# Reading a nanobody interface on a HicA toxin

The target is a HicA family toxin from a Sphingomonas type II toxin-antitoxin system, and the binder is a nanobody. All structures and changes in binding here come from computation, not experiment.

Target sequence: MVQGYTAQVKAILREHGCSFVRPGKGDHEVWSCPNVTRPVVVDGKIMSRHIANEVFKQAKIKARF

Starting nanobody: QVKLEESGGGSVQAGGSLRLSCAASGHTFRYSVFGWFRQVPGKEREGVARIHPDNGNTWYADSVRDRFTISQDNAKNTVYLQMNSLKLEDTAIYYCTLMLIGEDDDEEDYVVWGQGTQVTVSS

Predicted starting complex, target first:
Amino acid sequence: MVQGYTAQVKAILREHGCSFVRPGKGDHEVWSCPNVTRPVVVDGKIMSRHIANEVFKQAKIKARF
Amino acid sequence: QVKLEESGGGSVQAGGSLRLSCAASGHTFRYSVFGWFRQVPGKEREGVARIHPDNGNTWYADSVRDRFTISQDNAKNTVYLQMNSLKLEDTAIYYCTLMLIGEDDDEEDYVVWGQGTQVTVSS
Repeated sequence: MVQGYTAQVKAILREHGCSFVRPGKGDHEVWSCPNVTRPVVVDGKIMSRHIANEVFKQAKIKARF
Repeated sequence: QVKLEESGGGSVQAGGSLRLSCAASGHTFRYSVFGWFRQVPGKEREGVARIHPDNGNTWYADSVRDRFTISQDNAKNTVYLQMNSLKLEDTAIYYCTLMLIGEDDDEEDYVVWGQGTQVTVSS
């Protein structure tokens, strides 16, 4: 089984004060993060480092894989 | 139409305390998130504190941790920011925010900003 980035992305989001809000369509989730006023969308299966880093950009979190 | 009514700002000497209040009206969203931002003129707005309505989880910027406390009442229509041990660098315009998240992906999300209240800390 190939492990993706989703669990690590969520852990980093939580460390930076983000919280889950609700599920979305398909397998993505809607999160809120403290330094942005738009919801942050987290795909249920993040298999690309680039996609994982785009989540951090949405959240204005200084992290990258 | 959702409105936010902020109060409690003003001037205080360093080491003092202020309590900001923000009352929301006109919304029935299931998913809403209160927060406080602040802005020093000429700089970007920064998040100060956030409270998650469903689980009560709070977040604070490192610069205010252990000095500021965010809370909300049982109706979850009013949020407070208790600011203790105020420092000169806390001088800013403070904005209440309410993120309204649609029930599903077909509904739009909204953010509502208060008009801002000045907090001035002097020595």

Residues are numbered sequentially along each chain, not by an antibody scheme. The nanobody's CDR3 loop reaches from target Thr37 and Pro39 to a basic patch formed by Arg22, Lys25 and His28. CDR2 and the framework cover the target's Pro34 loop. Each variant is built on and compared with the best design so far, called the template.

## CDR3 and the basic patch

What happens with glutamate 103 to lysine and aspartate 105 to tryptophan? Glu103 only grazes target Arg22. Asp105 forms a salt bridge with that arginine, rests against target Gly24 and Lys25, and hydrogen-bonds to His28 and the Lys25 backbone.

Prediction: Computed binding goes down, and the variant cannot be placed reliably. Removing two negative charges and adding a positive one probably suits this patch poorly.

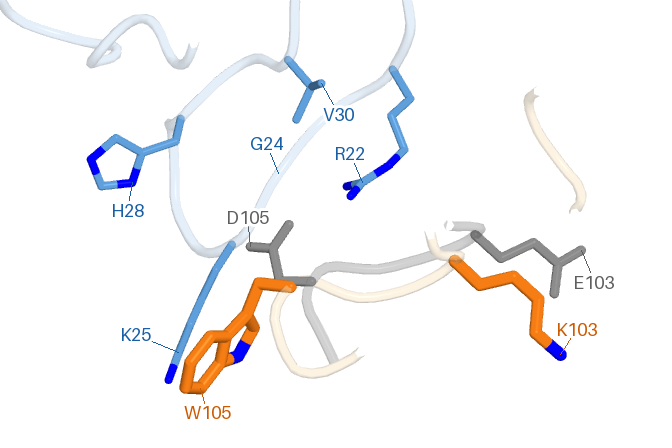
Glu103 to lysine and Asp105 to tryptophan near target Arg22, Lys25 and His28, with old side chains gray, new ones orange and target residues blue. The close-ups each come from a single predicted structure, whose polar contacts are dashed; the description keeps to bonds found in a majority of the models.

What about aspartate 105 to glutamine alone? This changes the salt-bridge partner of target Arg22 for a neutral, polar residue.

Prediction: The change is predicted to weaken binding, leaving the pose uncertain. Glutamine can still hydrogen-bond, so the missing charge is a likely cause.

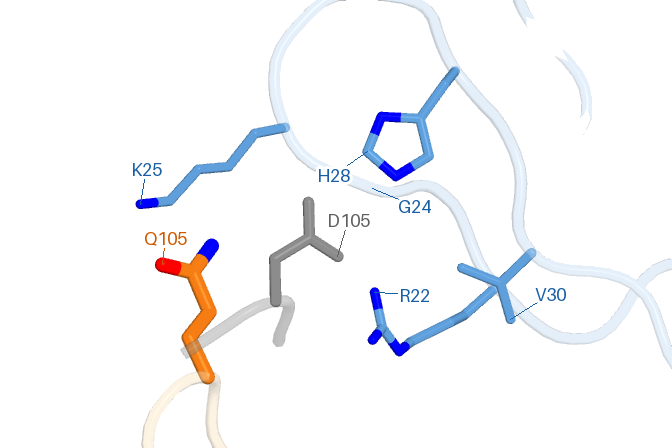
Asp105 to glutamine, overlaid on the template's pose near target Arg22, Lys25 and His28.

How does aspartate 104 to asparagine fare next door? Asp104 hydrogen-bonds to target Arg22 through its backbone.

Prediction: Computed binding is essentially unchanged, and the template stays. Asn104 keeps the bond, which needs no side-chain charge.

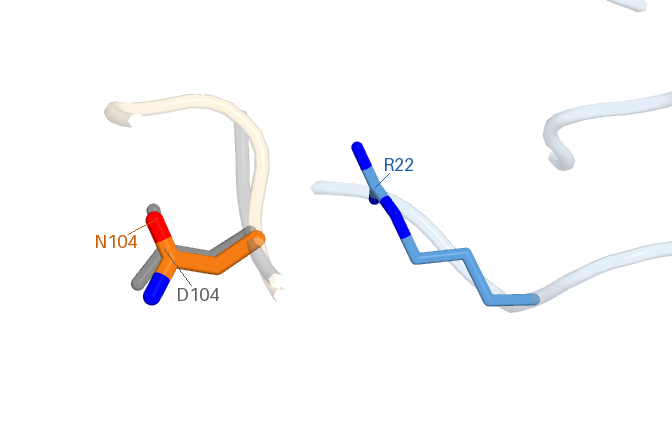
Asp104 to asparagine beside target Arg22.

What comes of valine 33 to glycine with aspartate 105 to asparagine? Val33, in CDR1, brushes target Ser32, while Asp105 sits in the basic patch.

Prediction: The variant scores below the template and has no dependable pose. Asparagine keeps aspartate's shape without its charge, which fits the glutamine result, though the glycine may also contribute.

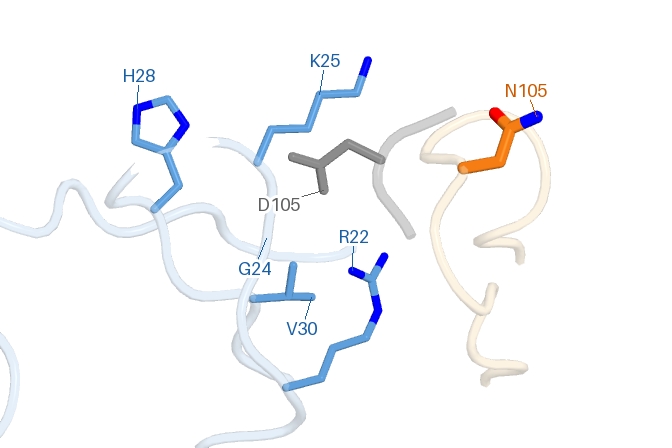
Asp105 to asparagine near target Arg22, Lys25 and His28.

## Around the target's Pro34 loop

How do valine 33 to isoleucine, methionine 99 to isoleucine and aspartate 104 to threonine work together? Val33 skims target Ser32, Met99 lies along Thr37, Arg38 and Pro39, and Asp104 bonds to Arg22.

Prediction: The trio is predicted to stabilize the complex and becomes the template. Ile33 lightly meets target Val21 and Ser32, Ile99 touches only Thr37, and Thr104 keeps the backbone bond. These contacts do not explain the gain or credit any single change.

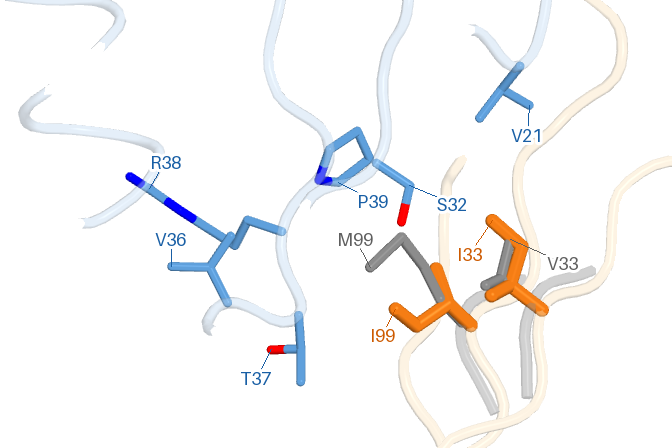
Met99 to isoleucine and Val33 to isoleucine near target Val21, Ser32 and Thr37 to Pro39.

What follows from tryptophan 59 to tyrosine and aspartate 109 to leucine? Trp59, in CDR2, covers target Gly17 and Pro34, and Asp109 leans on target Pro39.

Prediction: Computed binding drops sharply, with no trustworthy pose. A smaller ring may cover the proline less well, but the loss of Asp109 could matter too.

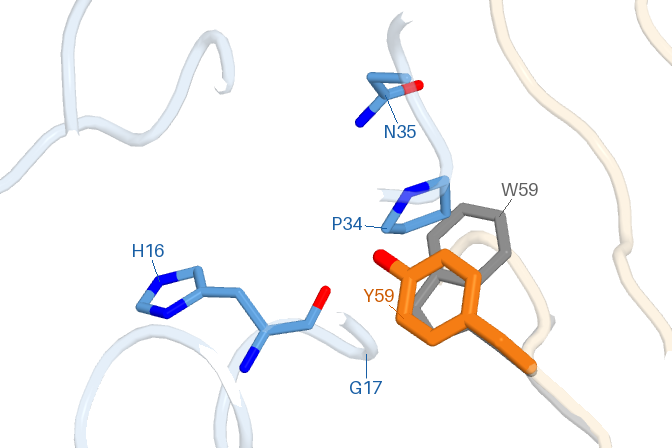
Trp59 to tyrosine, overlaid on the template's pose near target Gly17 and Pro34.

And arginine 50 to lysine with isoleucine 99 to serine? In this template, Arg50 hydrogen-bonds to target Ser19, Ser32 and the Gly17 backbone and lies against Cys33 and Pro34. Ile99 meets target Thr37.

Prediction: The pair is predicted to destabilize the complex. Lys50 keeps target Ser32 and Pro34 and bonds to the Cys33 and Val36 backbones, but loses Gly17 and Ser19. Ser99 bonds to the target's Thr37 backbone. The new bonds perhaps cannot replace arginine's broad reach and isoleucine's nonpolar contact.

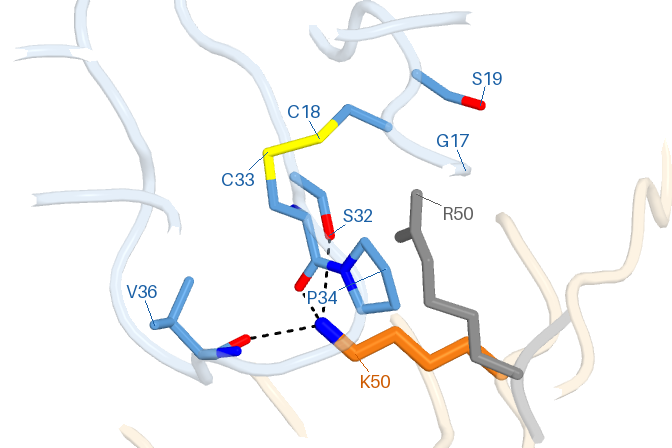
Arg50 to lysine among target Gly17, Ser19 and Ser32 to Pro34.

## Along the target's strands

What do glycine 102 to lysine and glutamate 103 to aspartate do? The Gly102 backbone hydrogen-bonds to target Arg22, which Glu103 hardly contacts.

Prediction: This variant scores far below the template, and its placement is unresolved. Lysine may be repelled by the arginine or restrict a bend that glycine allows, though neither change is tested alone.

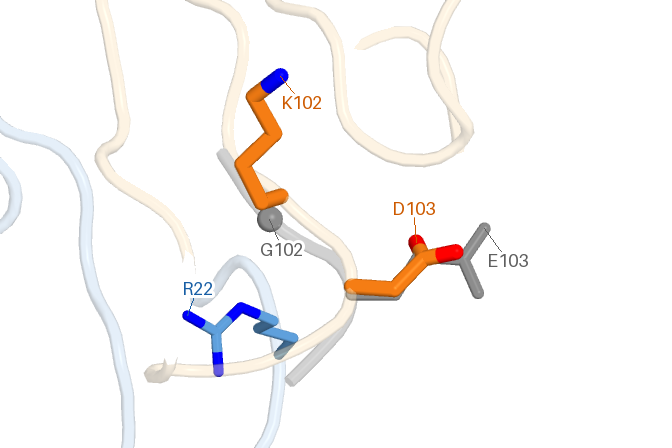
Gly102 to lysine and Glu103 to aspartate beside target Arg22.

How about histidine 52 to phenylalanine with glutamate 108 to proline? His52 now only skims target Ser19, Phe20 and Val21, and Glu108 has no lasting target contact.

Prediction: Computed binding goes up, and both changes are carried forward. Phe52 settles against target Ser19 and Ser32, while Pro108 stays clear. The ring may fit more snugly, or proline may stiffen CDR3.

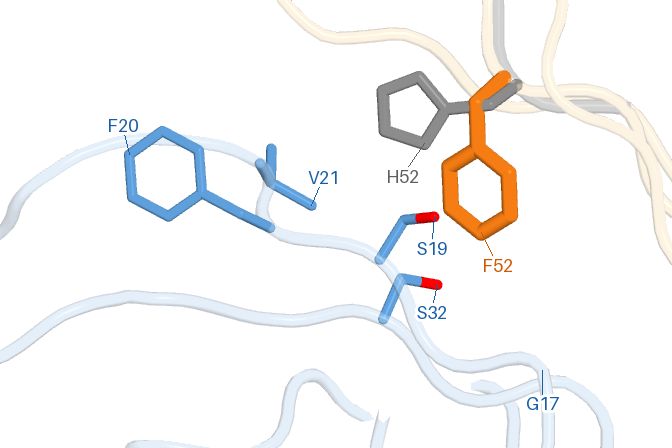
His52 to phenylalanine near target Ser19 and Ser32.

What is the effect of phenylalanine 52 to leucine, threonine 104 to aspartate and aspartate 105 to glutamate? Phe52 contacts target Ser19 and Ser32, while Thr104 and Asp105 both engage Arg22.

Prediction: The variant scores about level with the template, which stays. Leu52 keeps only target Ser19, Asp104 just grazes Arg22, and binder Asp106 loses its salt bridge to Lys25. Glu105 lets go of target His28 but keeps the Arg22 salt bridge, suggesting that charge matters more here than length.

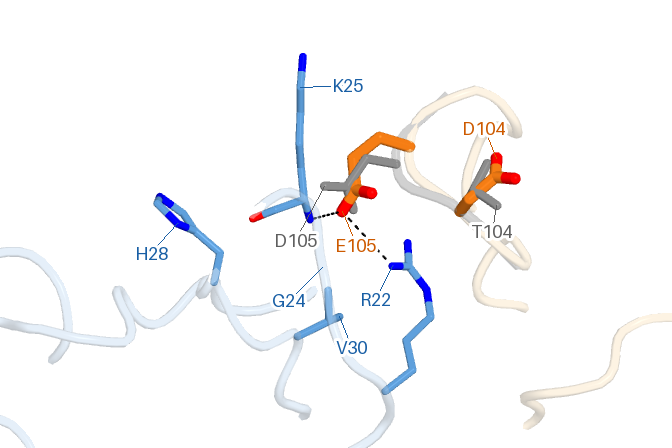
Asp105 to glutamate and Thr104 to aspartate near target Arg22, Lys25 and His28.

## CDR3 from tip to base

What results from glycine 102 to tyrosine and aspartate 109 to tyrosine? Gly102 bonds to target Arg22, and Asp109 rests on Pro39.

Prediction: Together they are predicted to weaken binding greatly. Yet Tyr102 keeps the backbone bond, and Tyr109 touches target Arg38 as well as Pro39. The contacts leave the loss unexplained, though loop strain or the missing charge could contribute.

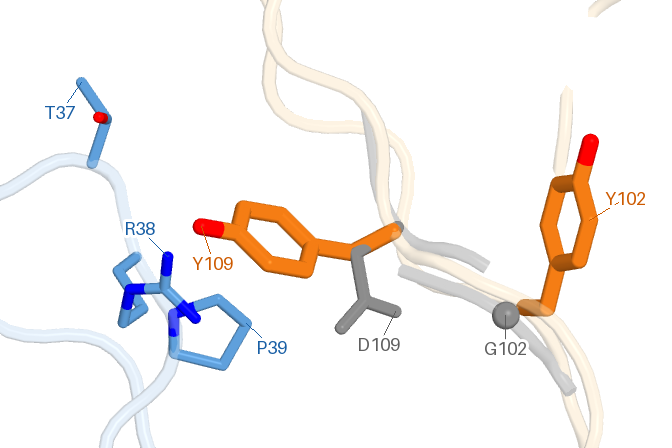
Asp109 to tyrosine and Gly102 to tyrosine, with target Thr37, Arg38 and Pro39.

Where do proline 53 to arginine and valine 111 to alanine lead? Pro53, in CDR2, makes no consistent target contact, and Val111 sits against target Thr37.

Prediction: The variant scores above the template and replaces it. Ala111 still meets target Thr37, and Arg53 stays out of contact. Binder Arg50 loses a bond to the target's Cys33 backbone and Ile101 leaves target Val30, so the contacts offer no reason for the gain.

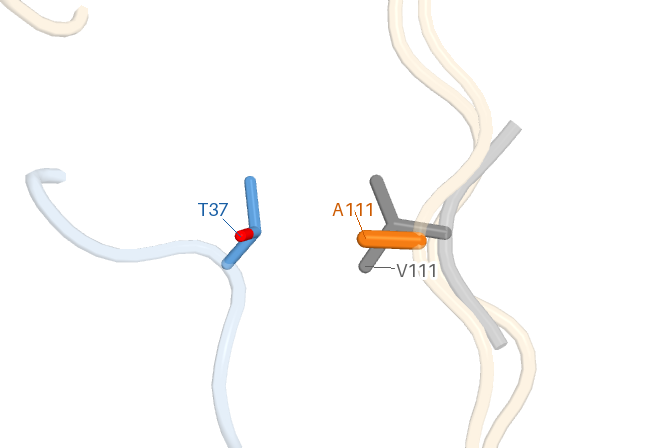
Val111 to alanine beside target Thr37.

What about aspartate 105 to alanine with aspartate 106 to methionine? These aspartates form salt bridges with target Arg22 and Lys25, respectively.

Prediction: Computed binding falls steeply. Ala105 merely rests on target Lys25, and Met106 makes no stable contact. Binder Asp109 picks up target Arg22 and Phe37 gains target Val36, but this apparently cannot offset both lost salt bridges.

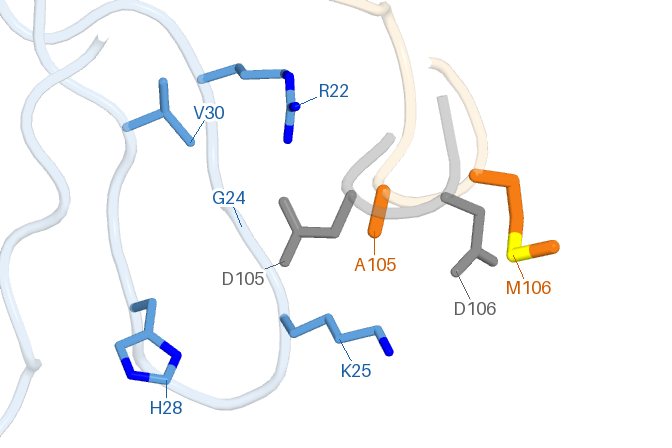
Asp105 to alanine and Asp106 to methionine near target Arg22, Lys25 and His28.

## Across the three loops

How do arginine 50 to isoleucine and tryptophan 59 to leucine fare? Both original residues contact target Gly17 and Pro34, and Arg50 also bonds to Ser32.

Prediction: The pair is predicted to destabilize the complex severely, and no clear pose emerges. The smaller aliphatic side chains probably give up both hydrogen bonding and ring coverage.

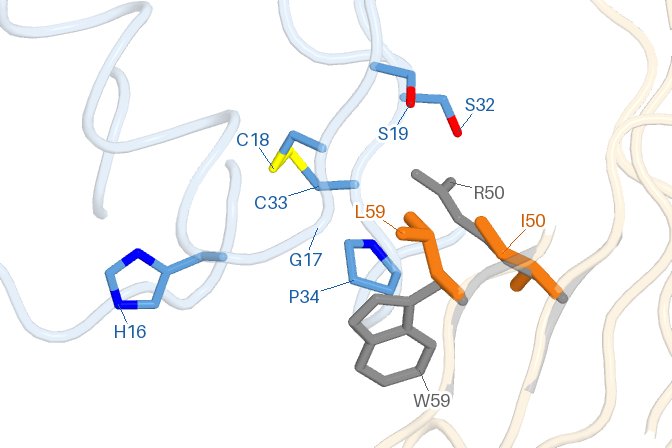
Arg50 to isoleucine and Trp59 to leucine, overlaid on the template's pose near target Gly17, Ser32 and Pro34.

What does phenylalanine 29 to arginine do? Phe29, in CDR1, has no persistent contact with the target.

Prediction: This change is predicted to strengthen binding and joins the template. Arg29 makes no steady contact either, while binder Tyr31 leaves target Val21 and Arg22, and Phe52 leaves Ser19. The benefit is presumably indirect, perhaps through the shape of CDR1.

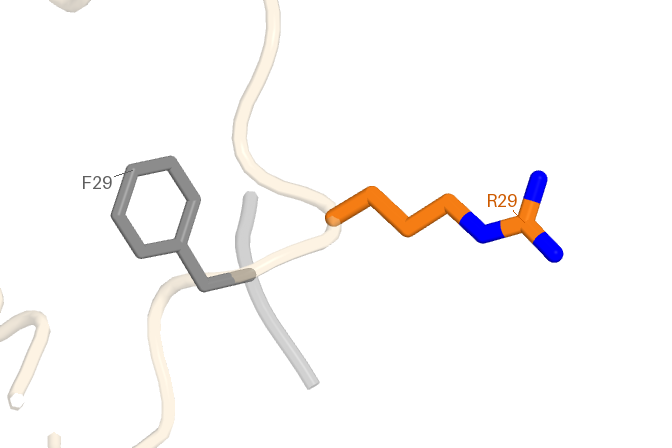
Phe29 to arginine, with the old binder overlaid on the new pose and no target residue close enough to draw.

What happens with arginine 50 to tyrosine and isoleucine 101 to alanine? Arg50 bonds to target Gly17 and Ser32, and Ile101 lies against Val21.

Prediction: The variant scores far below the template and cannot be positioned with confidence. Tyrosine is unlikely to reproduce arginine's bonds, and alanine may fall short of the valine.

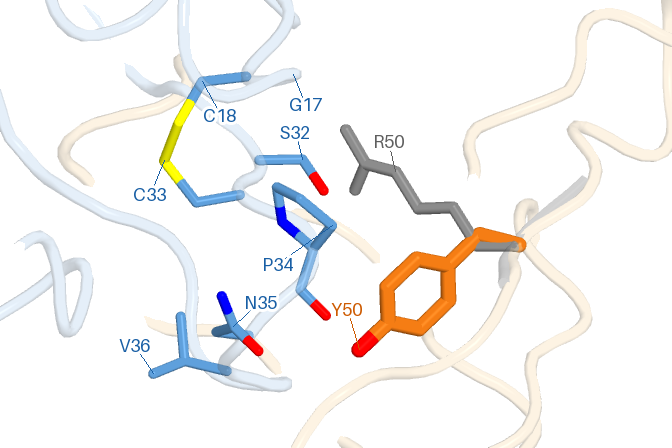
Arg50 to tyrosine, overlaid on the template's pose near target Gly17, Ser32 and Pro34.

And arginine 50 to lysine, threonine 104 to tryptophan and aspartate 105 to valine? Arg50 contacts target Gly17 and Ser32 through Pro34, while the other two hold Arg22.

Prediction: Computed binding goes down a long way, and the pose is in doubt. Disturbing two polar sites at once is the likely cause, though the bulky tryptophan may add to it.

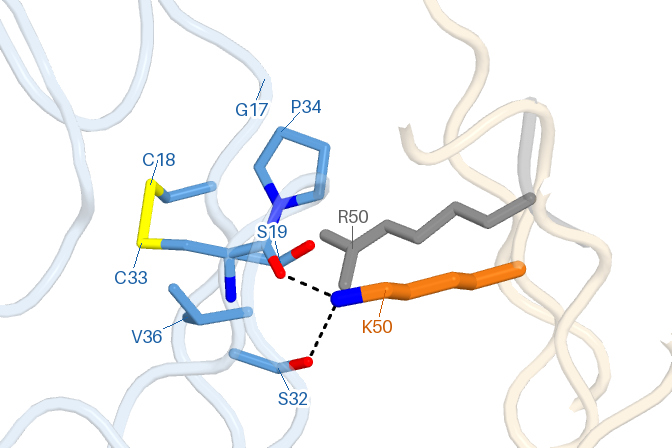
Arg50 to lysine among target Gly17, Ser32 and Pro34.

What comes of glycine 102 to arginine with aspartate 105 to valine? Both positions engage target Arg22, by backbone bond and salt bridge respectively.

Prediction: Binding is predicted to weaken drastically. Arg102 keeps its backbone bond, but Val105 leaves the patch and only brushes target Arg38 and Val41. Binder Thr104, Asp106 and Asp109 lose their contacts too, suggesting that the more positive loop rearranges.

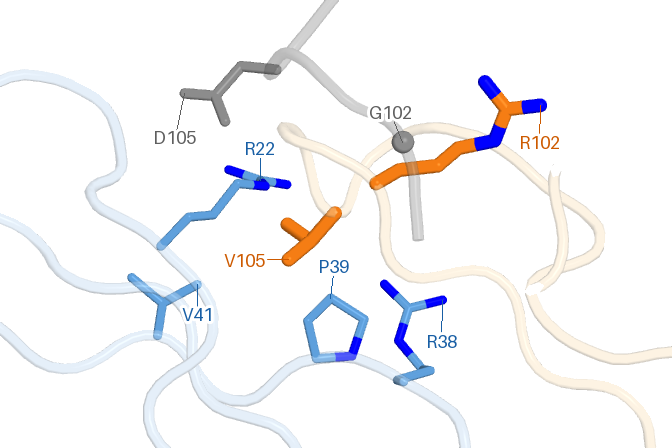
Asp105 to valine and Gly102 to arginine, with the old binder overlaid on the new pose near target Arg22, Arg38 and Val41.

## What this target wants

The best design carries Arg29, Ile33, Phe52, Arg53, Ile99, Thr104, Pro108 and Ala111. It has a confidently modelled interface and is predicted to bind far better than the start.

Final nanobody: QVKLEESGGGSVQAGGSLRLSCAASGHTRRYSIFGWFRQVPGKEREGVARIFRDNGNTWYADSVRDRFTISQDNAKNTVYLQMNSLKLEDTAIYYCTLILIGETDDEPDYAVWGQGTQVTVSS

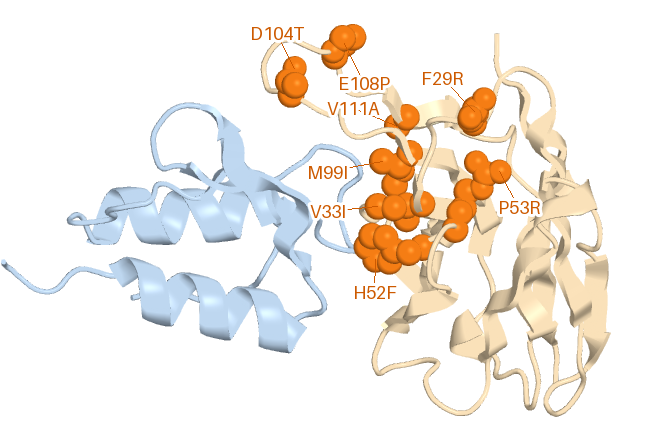
The final complex, with the target pale blue, the binder pale orange and side chains that differ from the start as orange spheres.

The predictions favor an acidic CDR3 tip, with aspartate or perhaps glutamate at 105 facing target Arg22, and Asp106 facing Lys25. Position 104 bonds through its backbone and accepts several small polar residues. They also favor keeping binder Gly102, Arg50 for hydrogen bonds to target Gly17 and Ser32, and Trp59 over target Pro34, although these were only changed alongside other positions.

The same caution applies to binder Ile101 against target Val21, Asp109 against Pro39, and the nonpolar Ile99 and Ala111 against Thr37. Framework Phe37, Gly47 and Trp113 complete that side of the interface and were never varied.

The predictions argue against neutralizing position 105, putting bulky or positive residues at 102, and replacing Arg50 or Trp59. They favor leaving these contacts intact and varying their surroundings, where even a residue away from the target can raise computed binding.